Engineer: The target is the minor tail protein: MSDLKRYRKKPVEIEALQWDGTAERFAELQQWGGLDTFYMERLTDSTDSPRWYDRLCVQTLEGPLSATEGDWIIRGVKGEFYPCKPDIFAATYDEV

The starting antibody Fv is: VH: EVQLVQSGAEVKKPGSSVKVSCKASGGTFRFSYFSWVRQAPGQGLEWMGGIIPIEDPANYAQKFQGRVTITADESTSTAYMELSSLRSEDTAVYYCARYMLDSDVDGKSWGQGTLVTVSS VL: NFMLTQPHSVSESPGKTVTISCTRSSGNIGDDYVYWYQQRPGSAPTTVIYRDTYRPSGVPDRFSGSIDSSSNSASLTISGLKTEDEADYYCQSTDSKSKEGVFGGGTKLTVL

Here is the predicted structure of the unmutated complex.
């Protein structure tokens, strides 16, 4: 009798919050990931016409990454925070 | 700036496997979404699967489930697609595409394509 | 999976405007971002519209994307047609239930 058996890798779970552009959500992000992980910058569009918008910055080991309203902020399985566009998030994860 | 360079063309026999590489330069490799798309001669584009290198596992199209494996190697900044149990209808050009997770980087970049020919 | 249906071919004269449709068979077109790709013969695709309406750097502003919820479709509009616009055009979206990318069948644009 063979001892060969089949196994399936357990599903991997992450934590995520959607960035909605509000001060309340920003406070939730800072409580979740710490005060040094998330910060806001005000940007001016420098190309064809002036645009003003707040940009959420997510500090990573490889430098800051940017999120815009609607992006998801993920705490990955290794504990690192990063932004993810909504369509990529929907393609990758399900709520459990 | 952001470039994807794929491995060279391959000729394979039915029943074998092929592993196509996609080396990325520019941007942050592990904070990317890599997808694989193929195009049979005279046909349209067909999505095969995708991966975020920092997160495992990859997602696959149902059509290829069980035959395709998509992986990423952060140390070489290279994404891979392996297709097994090859058939003649798997003859196609295979593309990788990269979409950065950073919202300051726009659009999706495409590799040059890799022709895989499956013939008996 | 839903399907994305495109016309097989369209043609128009230089300087004119063409619109290529991409109709979603089930669910709502507005629920998932739409991308548009241009593919010239013998070349890899390039992105001309991402996330419904945005142009990557280097794509002329005569290319525009739009969403029409009432017809459940996306559209790529190319104004001021040039002979170099002659190519195949594909729309793509994601089925968030199946986690699969879905391509339209492609549209061959001829500029006569």
């Amino acid at each position: 009798m063979s001892d060969l058996k089949r196994y399936r890798k357990k599903p991997v779970e992450i934590e995520a919050l959607q960035w909605d552009g509000t001060a309340e959500r920003f406070a939730e992000l800072q409580q979740w990931g710490g005060l040094d992980t998330f910060y806001m910058e005000r940007l001016t569009d420098s190309t064809d016409s002036p645009r003003w918008y707040d940009r959420l910055c997510v500090q990573t080991l490889e430098g800051p990454l940017s999120a815009t309203e609607g992006d998801w902020i993920i705490r990955g399985v290794k504990g690192e925070f990063y932004p993810c566009k909504p369509d990529i998030f929907a393609a990758t994860y399900d709520e459990v | 700036e952001v470039q994807l360079v794929q491995s060279g063309a391959e000729v394979k026999k039915p029943g074998s496997s092929v592993k196509v590489s996609c080396k990325a330069s520019g941007g942050t490799f592990r904070f990317s979404y890599f997808s694989w798309v193929r195009q049979a001669p005279g046909q349209g584009l067909e999505w095969m699967g995708g991966i975020i290198p920092i997160e495992d596992p990859a997602n696959y199209a149902q059509k290829f489930q069980g035959r395709v494996t998509i992986t990423a190697d952060e140390s070489t900044s290279t994404a891979y697609m392996e297709l097994s149990s090859l058939r003649s209808e798997d003859t196609a050009v295979y593309y990788c595409a990269r979409y950065m997770l950073d919202s300051d980087v726009d659009g999706k970049s495409w590799g040059q394509g890799t022709l895989v020919t499956v013939s008996s | 999976n839903f399907m994305l249906t495109q016309p097989h071919s369209v043609s128009e004269s230089p300087g004119k405007t063409v619109t290529i449709s991409c109709t979603r068979s089930s669910g709502n077109i507005g629920d998932d971002y739409v991308y548009w790709y241009q593919q010239r013969p013998g070349s890899a695709p390039t992105t001309v519209i991402y996330r419904d309406t945005y142009r990557p750097s280097g794509v002329p502003d005569r290319f525009s994307g739009s969403i029409d919820s009432s017809s459940n479709s996306a559209s790529l509009t190319i104004s001021g047609l040039k002979t170099e616009d002659e190519a195949d055009y594909y729309c793509q979206s994601t089925d968030s239930k199946s986690k699969e990318g879905v391509f339209g069948g492609g549209t061959k644009l001829t500029v006569l």

Analyst: Every structure and binding effect here comes from a model's prediction and assessment of the interface, not from measurement.

Engineer: Number each chain sequentially, with H: for heavy, L: for light and no prefix for the target. What does H:Y99I do?

Analyst: It is predicted to strengthen binding and becomes the current lead. In CDR-H3, isoleucine rests against K85 and I88 just as tyrosine does, while H:D56 gains a salt bridge to K9. A smaller aliphatic side chain may fit better, though its contacts do not show why.

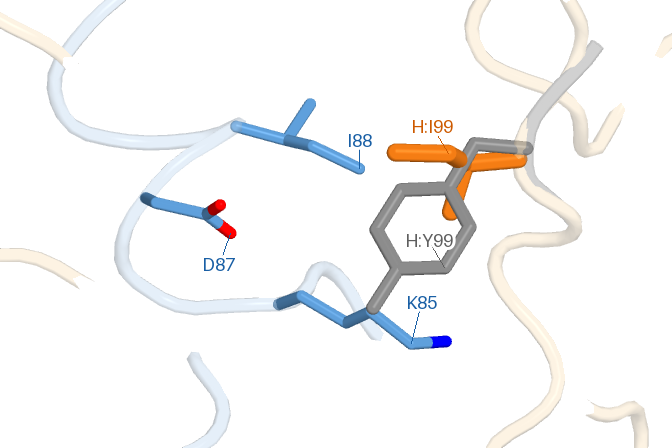
H:Y99I beside K85, D87 and I88, with the old side chain gray, the new one orange and target residues blue. The close-ups each come from a single predicted structure, whose polar contacts are dashed; some don't hold up in repeat predictions, and the text doesn't count them.

Engineer: What about L:G101F?

Analyst: It is expected to help, so it is carried forward. This CDR-L3 glycine has no stable contact, whereas phenylalanine reaches D87, I88 and A91. The ring probably fills vacant space over a partly hydrophobic helix surface. The H:D56 salt bridge disappears.

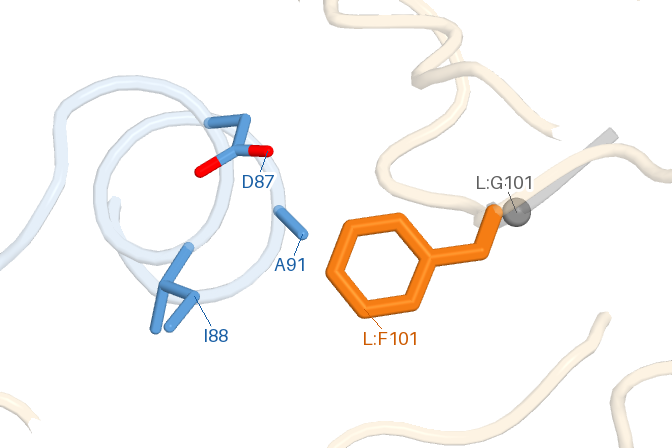
H:Y99I's light-chain companion, L:G101F, with D87, I88 and A91.

Engineer: And H:S103R?

Analyst: That candidate is predicted to bind more weakly and is dropped. The CDR-H3 serine pairs its backbone with S66 and sits against A67 and T68. Arginine trades this for a backbone hydrogen bond to K85, and H:D104 loses R55 and S66. The long side chain may stop the loop from lying along the target strand.

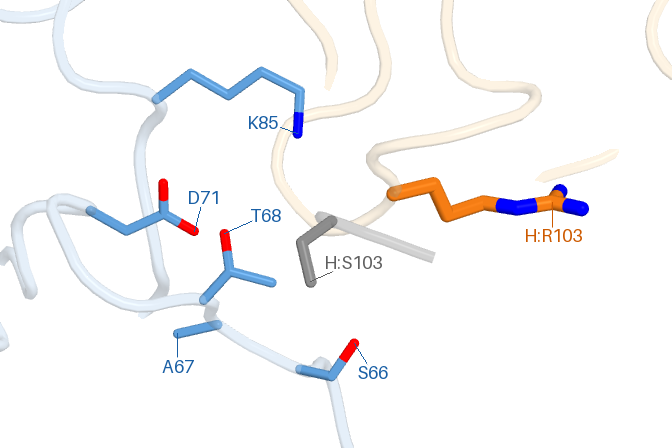
H:S103R with S66, A67, T68, D71 and K85.

Engineer: How does H:F31Y + H:D102G + L:T94V fare?

Analyst: It outperforms the current lead in silico and replaces it. In CDR-H1, tyrosine keeps the ring contacts with T60, E62, L65 and Y82, adding hydrogen bonds to E80 and the L61 backbone. H:G102 gives up L65 and S66 but retains its backbone bond to K85. In CDR-L3, the more hydrophobic valine touches A91 as well as D87. The swaps arrive together, so none can take the credit alone.

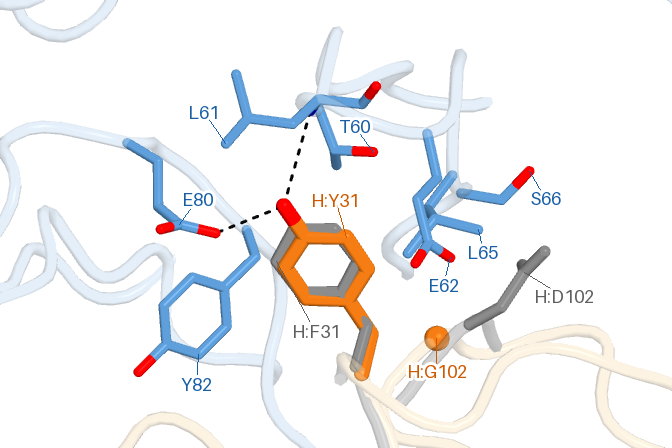
H:F31Y + H:D102G with T60, L61, E62, L65, S66, E80 and Y82.

Engineer: What happens with H:N59L?

Analyst: It is predicted to weaken binding greatly, so asparagine stays. This CDR-H2 residue hydrogen-bonds to the A91 backbone. Leucine touches A91 and T92 but cannot supply that bond, and the backbone bonds from H:M100 and H:G102 to K85 also vanish. The amide may help set the register of the wider interface.

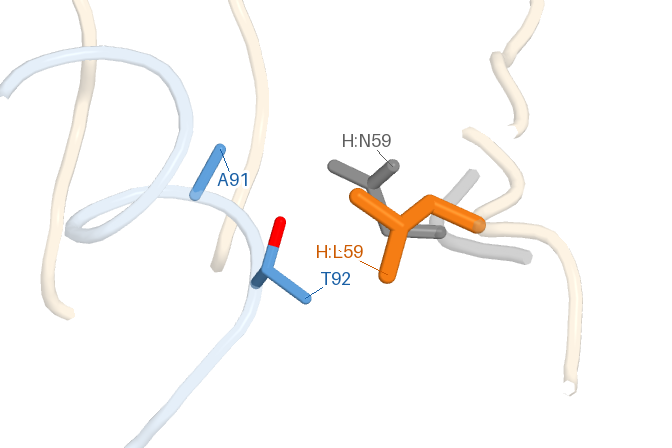
H:N59L beside A91 and T92.

Engineer: And H:R30H + H:E55M + H:D104S?

Analyst: The set is inferior by the score and is discarded. Histidine hydrogen-bonds to E62 but lacks arginine's salt bridge to E80. Methionine in CDR-H2 exchanges a hydrogen bond with Y82 for contact with Y93, and serine loses the salt bridge to R55. Together, the polar losses plausibly outweigh the gains.

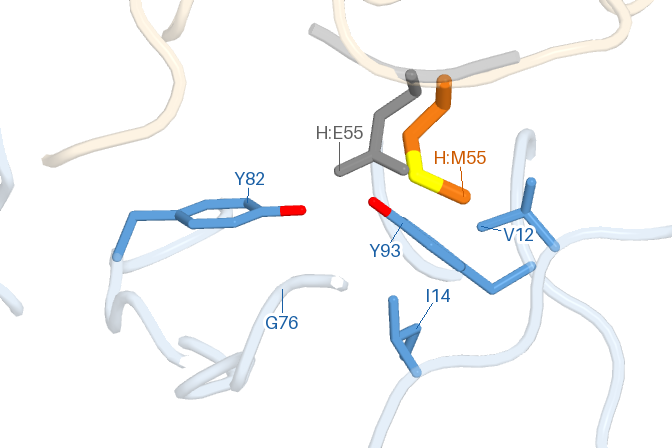
H:E55M among V12, I14, G76, Y82 and Y93.

Engineer: What does H:Y31F + H:P53V give?

Analyst: Predicted binding is about the same, and the current lead stands. Phenylalanine still lies against T60, L65 and Y82, without the bonds to L61 and E80. Neither residue at H:53 makes a lasting contact. This suggests the ring matters more than its hydroxyl, unless the valine compensates.

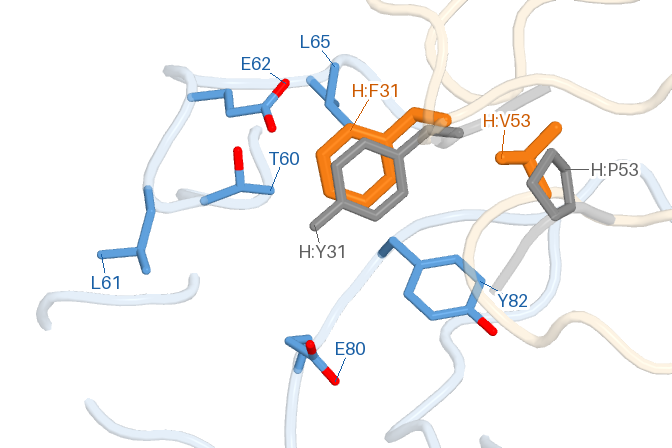
H:Y31F + H:P53V with T60, L61, E62, L65, E80 and Y82.

Engineer: How about H:G102A + L:S96D + L:K99N?

Analyst: It comes out roughly level in silico and is not adopted. Alanine preserves the backbone bond to K85, and L:96 remains at the fringe near A90. Asparagine replaces lysine's salt bridge to D94 with a hydrogen bond, keeping the bond to A90 but not to Y93. A neutral polar group may therefore suffice there.

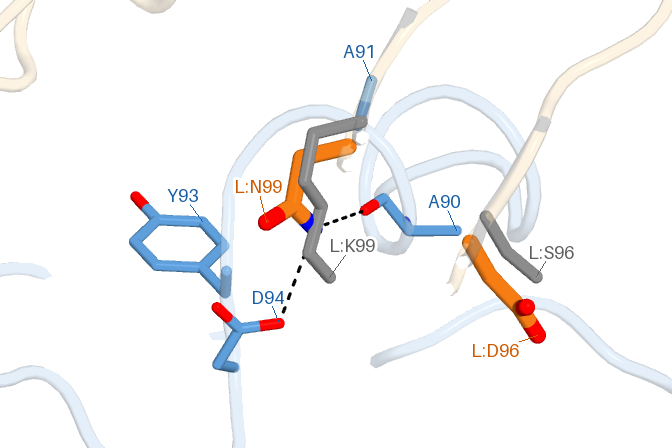
L:K99N + L:S96D near A90, A91, Y93 and D94.

Engineer: And H:D104I + H:V105T + L:G30D?

Analyst: No clear change is expected, so the current lead remains. Isoleucine forfeits the R55 salt bridge, H:105 only grazes K85 either way, and L:30 in CDR-L1 stays off the target. H:D106 gains a salt bridge to K85 but also nears the like-charged D87, so the effects may cancel.

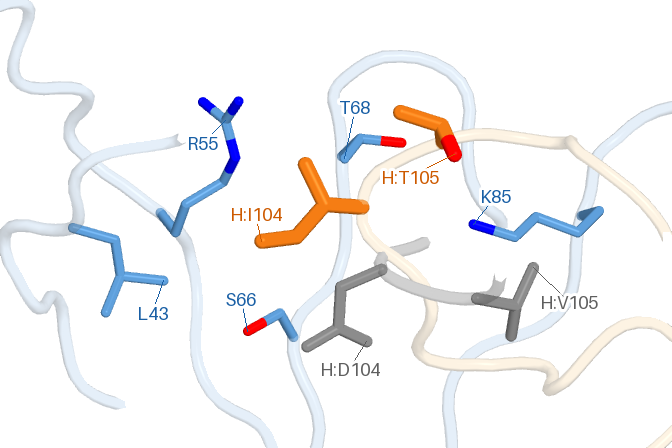
H:D104I + H:V105T with L43, R55, S66, T68 and K85.

Engineer: What comes of H:L101I?

Analyst: The two are comparable by the score, and leucine is retained. Isoleucine keeps the Y82 contact and backbone pairing with K85 while losing C84 and I88. Those lost contacts seem dispensable here.

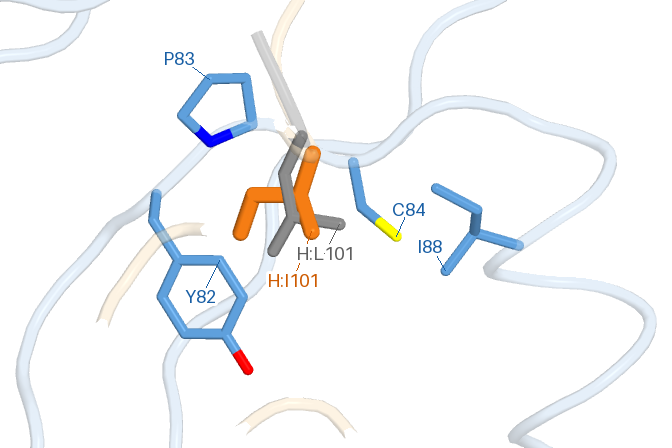
H:L101I beside Y82, P83, C84 and I88.

Engineer: And H:G102M + H:D104T + L:S96M?

Analyst: This candidate is predicted to bind about as tightly and is not kept. H:M102 adds contact with L65 while holding the K85 backbone bond, and L:M96 settles against A90. Threonine loses the R55 salt bridge. Either the added packing offsets that loss, or neither matters much.

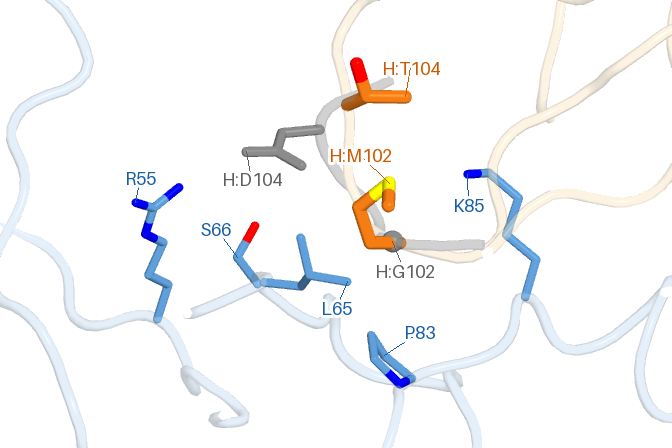
H:G102M + H:D104T with R55, L65, S66, P83 and K85.

Engineer: How does H:I54Y + H:G102M compare?

Analyst: It underperforms in silico and is set aside. In CDR-H2, tyrosine extends beyond isoleucine's Y82 contact to touch K78 and hydrogen-bond to E80. Meanwhile H:R30 and H:Y31 lose their own bonds to E80. Methionine behaves as in the previous candidate, so competition for E80 is a plausible cause, although the tyrosine is not tested alone.

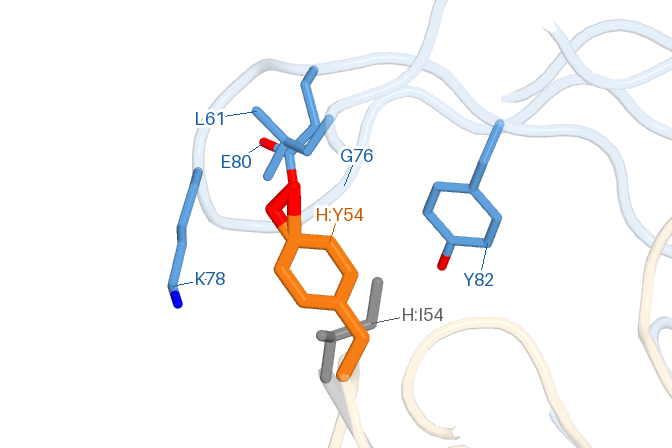
H:I54Y among L61, G76, K78, E80 and Y82.

Engineer: What about H:G102R + L:F101D?

Analyst: It is expected to hurt severely and is rejected. Arginine touches L65 and keeps the K85 bond, much like methionine. Aspartate loses the ring's contacts with D87 and A91, and H:S103 loses its pairing with S66. Replacing a hydrophobic ring with a negative charge near D87 is probably costly, though arginine may contribute.

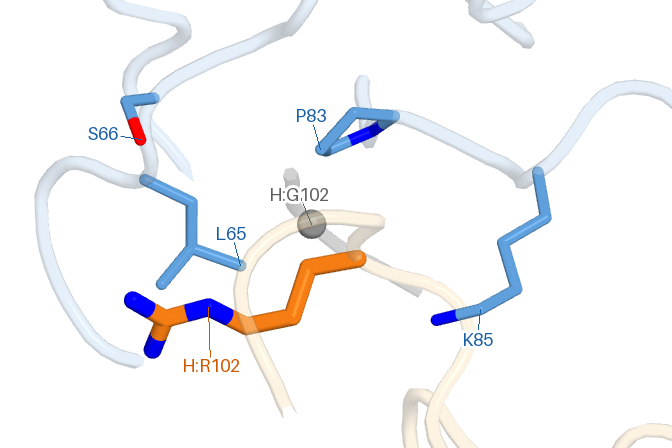
H:G102R with L65, S66, P83 and K85.

Engineer: And H:E55M + H:D104T + L:F101N?

Analyst: That candidate is predicted to bind far more weakly, leaving the current lead in place. Methionine touches Y82 and Y93 without glutamate's hydrogen bond, threonine drops R55, and asparagine makes no stable contact. Both candidates that replace L:F101 with a polar residue fall sharply, which points to the ring without isolating it.

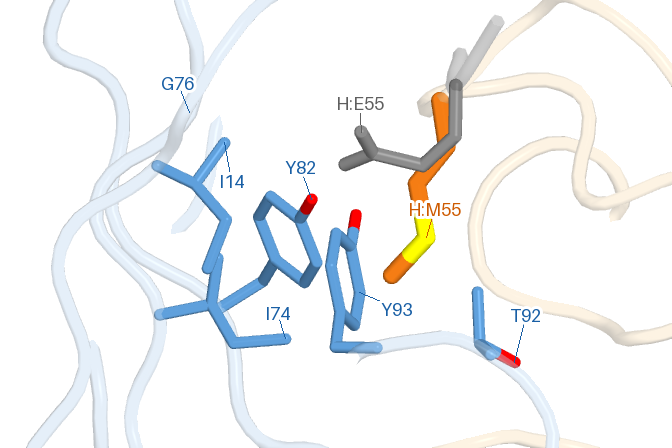
H:E55M with I14, I74, G76, Y82, T92 and Y93.

Engineer: What does H:Y33A do?

Analyst: It makes little difference by the score, and tyrosine stays. Even alanine reaches I88 from this CDR-H1 position, so the large ring appears unnecessary. Nearby contacts shift, with H:I52 gaining T92 and H:Y31 losing E80.

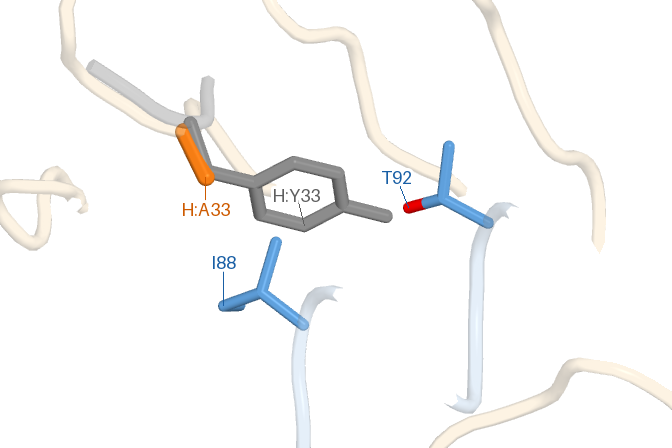
H:Y33A beside I88 and T92.

Engineer: And H:T28S + H:P57A?

Analyst: This candidate is predicted to bind more tightly and becomes the current lead. In CDR-H1, serine keeps threonine's hydrogen bond to E62. In CDR-H2, alanine meets Y93, which proline does not, while H:E55 gains contact with I14 and a bond to the V77 backbone. Removing proline may let the loop settle closer, but the two swaps are not tested separately.

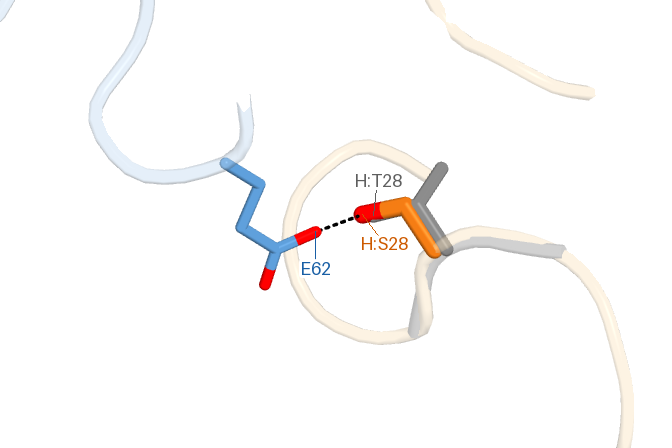
H:T28S beside E62.

Engineer: How does H:D104K + L:V94K fare?

Analyst: It is expected to hurt and is not carried forward. H:104 now only brushes S66, as either aspartate or lysine. L:K94 touches D87 and A90 but loses A91 and forms no salt bridge, while L:K99 loses its bond to A90. A compact side chain may suit L:94 better, though the charge reversal at H:104 could also matter.

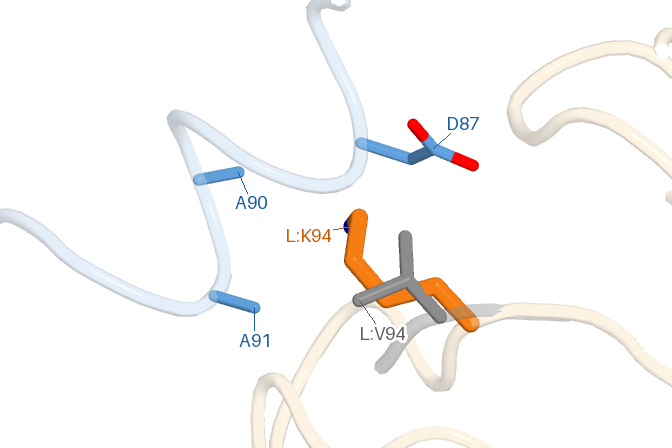
L:V94K with D87, A90 and A91.

Engineer: And H:D104S alone?

Analyst: Predicted binding is essentially unchanged, so aspartate remains. Its marginal touch on S66 gives way to no stable contact, consistent with a peripheral position.

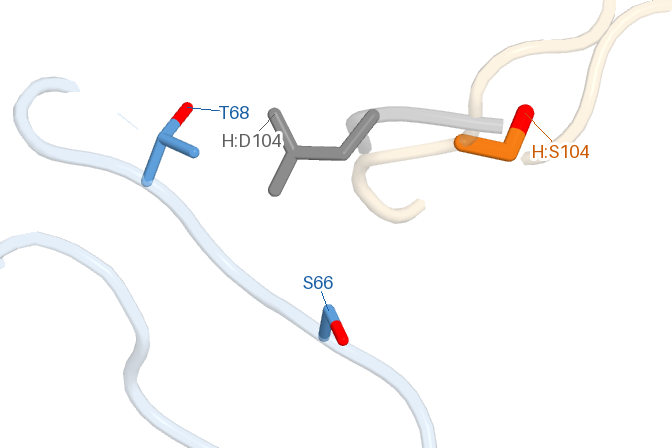
H:D104S near S66 and T68.

Engineer: Which design is best overall?

Analyst: The one carrying H:T28S + H:F31Y + H:P57A + H:Y99I + H:D102G + L:T94V + L:G101F. It is far superior to the start by the score, and its interface is predicted with confidence: VH: EVQLVQSGAEVKKPGSSVKVSCKASGGSFRYSYFSWVRQAPGQGLEWMGGIIPIEDAANYAQKFQGRVTITADESTSTAYMELSSLRSEDTAVYYCARIMLGSDVDGKSWGQGTLVTVSS VL: NFMLTQPHSVSESPGKTVTISCTRSSGNIGDDYVYWYQQRPGSAPTTVIYRDTYRPSGVPDRFSGSIDSSSNSASLTISGLKTEDEADYYCQSVDSKSKEFVFGGGTKLTVL

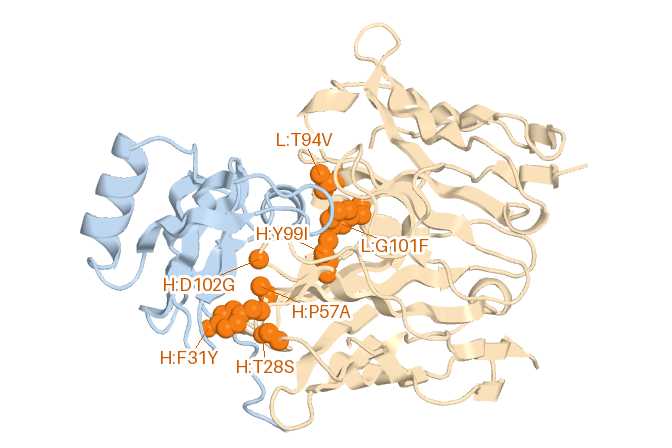
The final complex, with the target pale blue, the binder pale orange and side chains that differ from the start as orange spheres.

Engineer: What does this target want from a binder?

Analyst: The predictions favor hydrophobic cover on the helix bearing D87, I88 and A91. The best-supported choices are phenylalanine at L:101 and isoleucine at H:99, with valine at L:94 alongside. They also favor asparagine at H:59 to bond with the A91 backbone, a CDR-H3 backbone that engages K85, and a small serine at H:103 against S66. Around Y82, they favor an aromatic at H:31 and an aliphatic at H:101. Isoleucine at H:54, glutamate at H:55, alanine at H:57 and serine at H:28 have support only from combined swaps.

H:33 tolerates alanine, and H:102 and H:104 accept varied side chains. The predictions argue against leucine at H:59 and arginine at H:103 and, less directly, against polar residues at L:101, lysine at L:94 and tyrosine at H:54. New contacts tend not to help predicted binding when they displace established hydrogen bonds.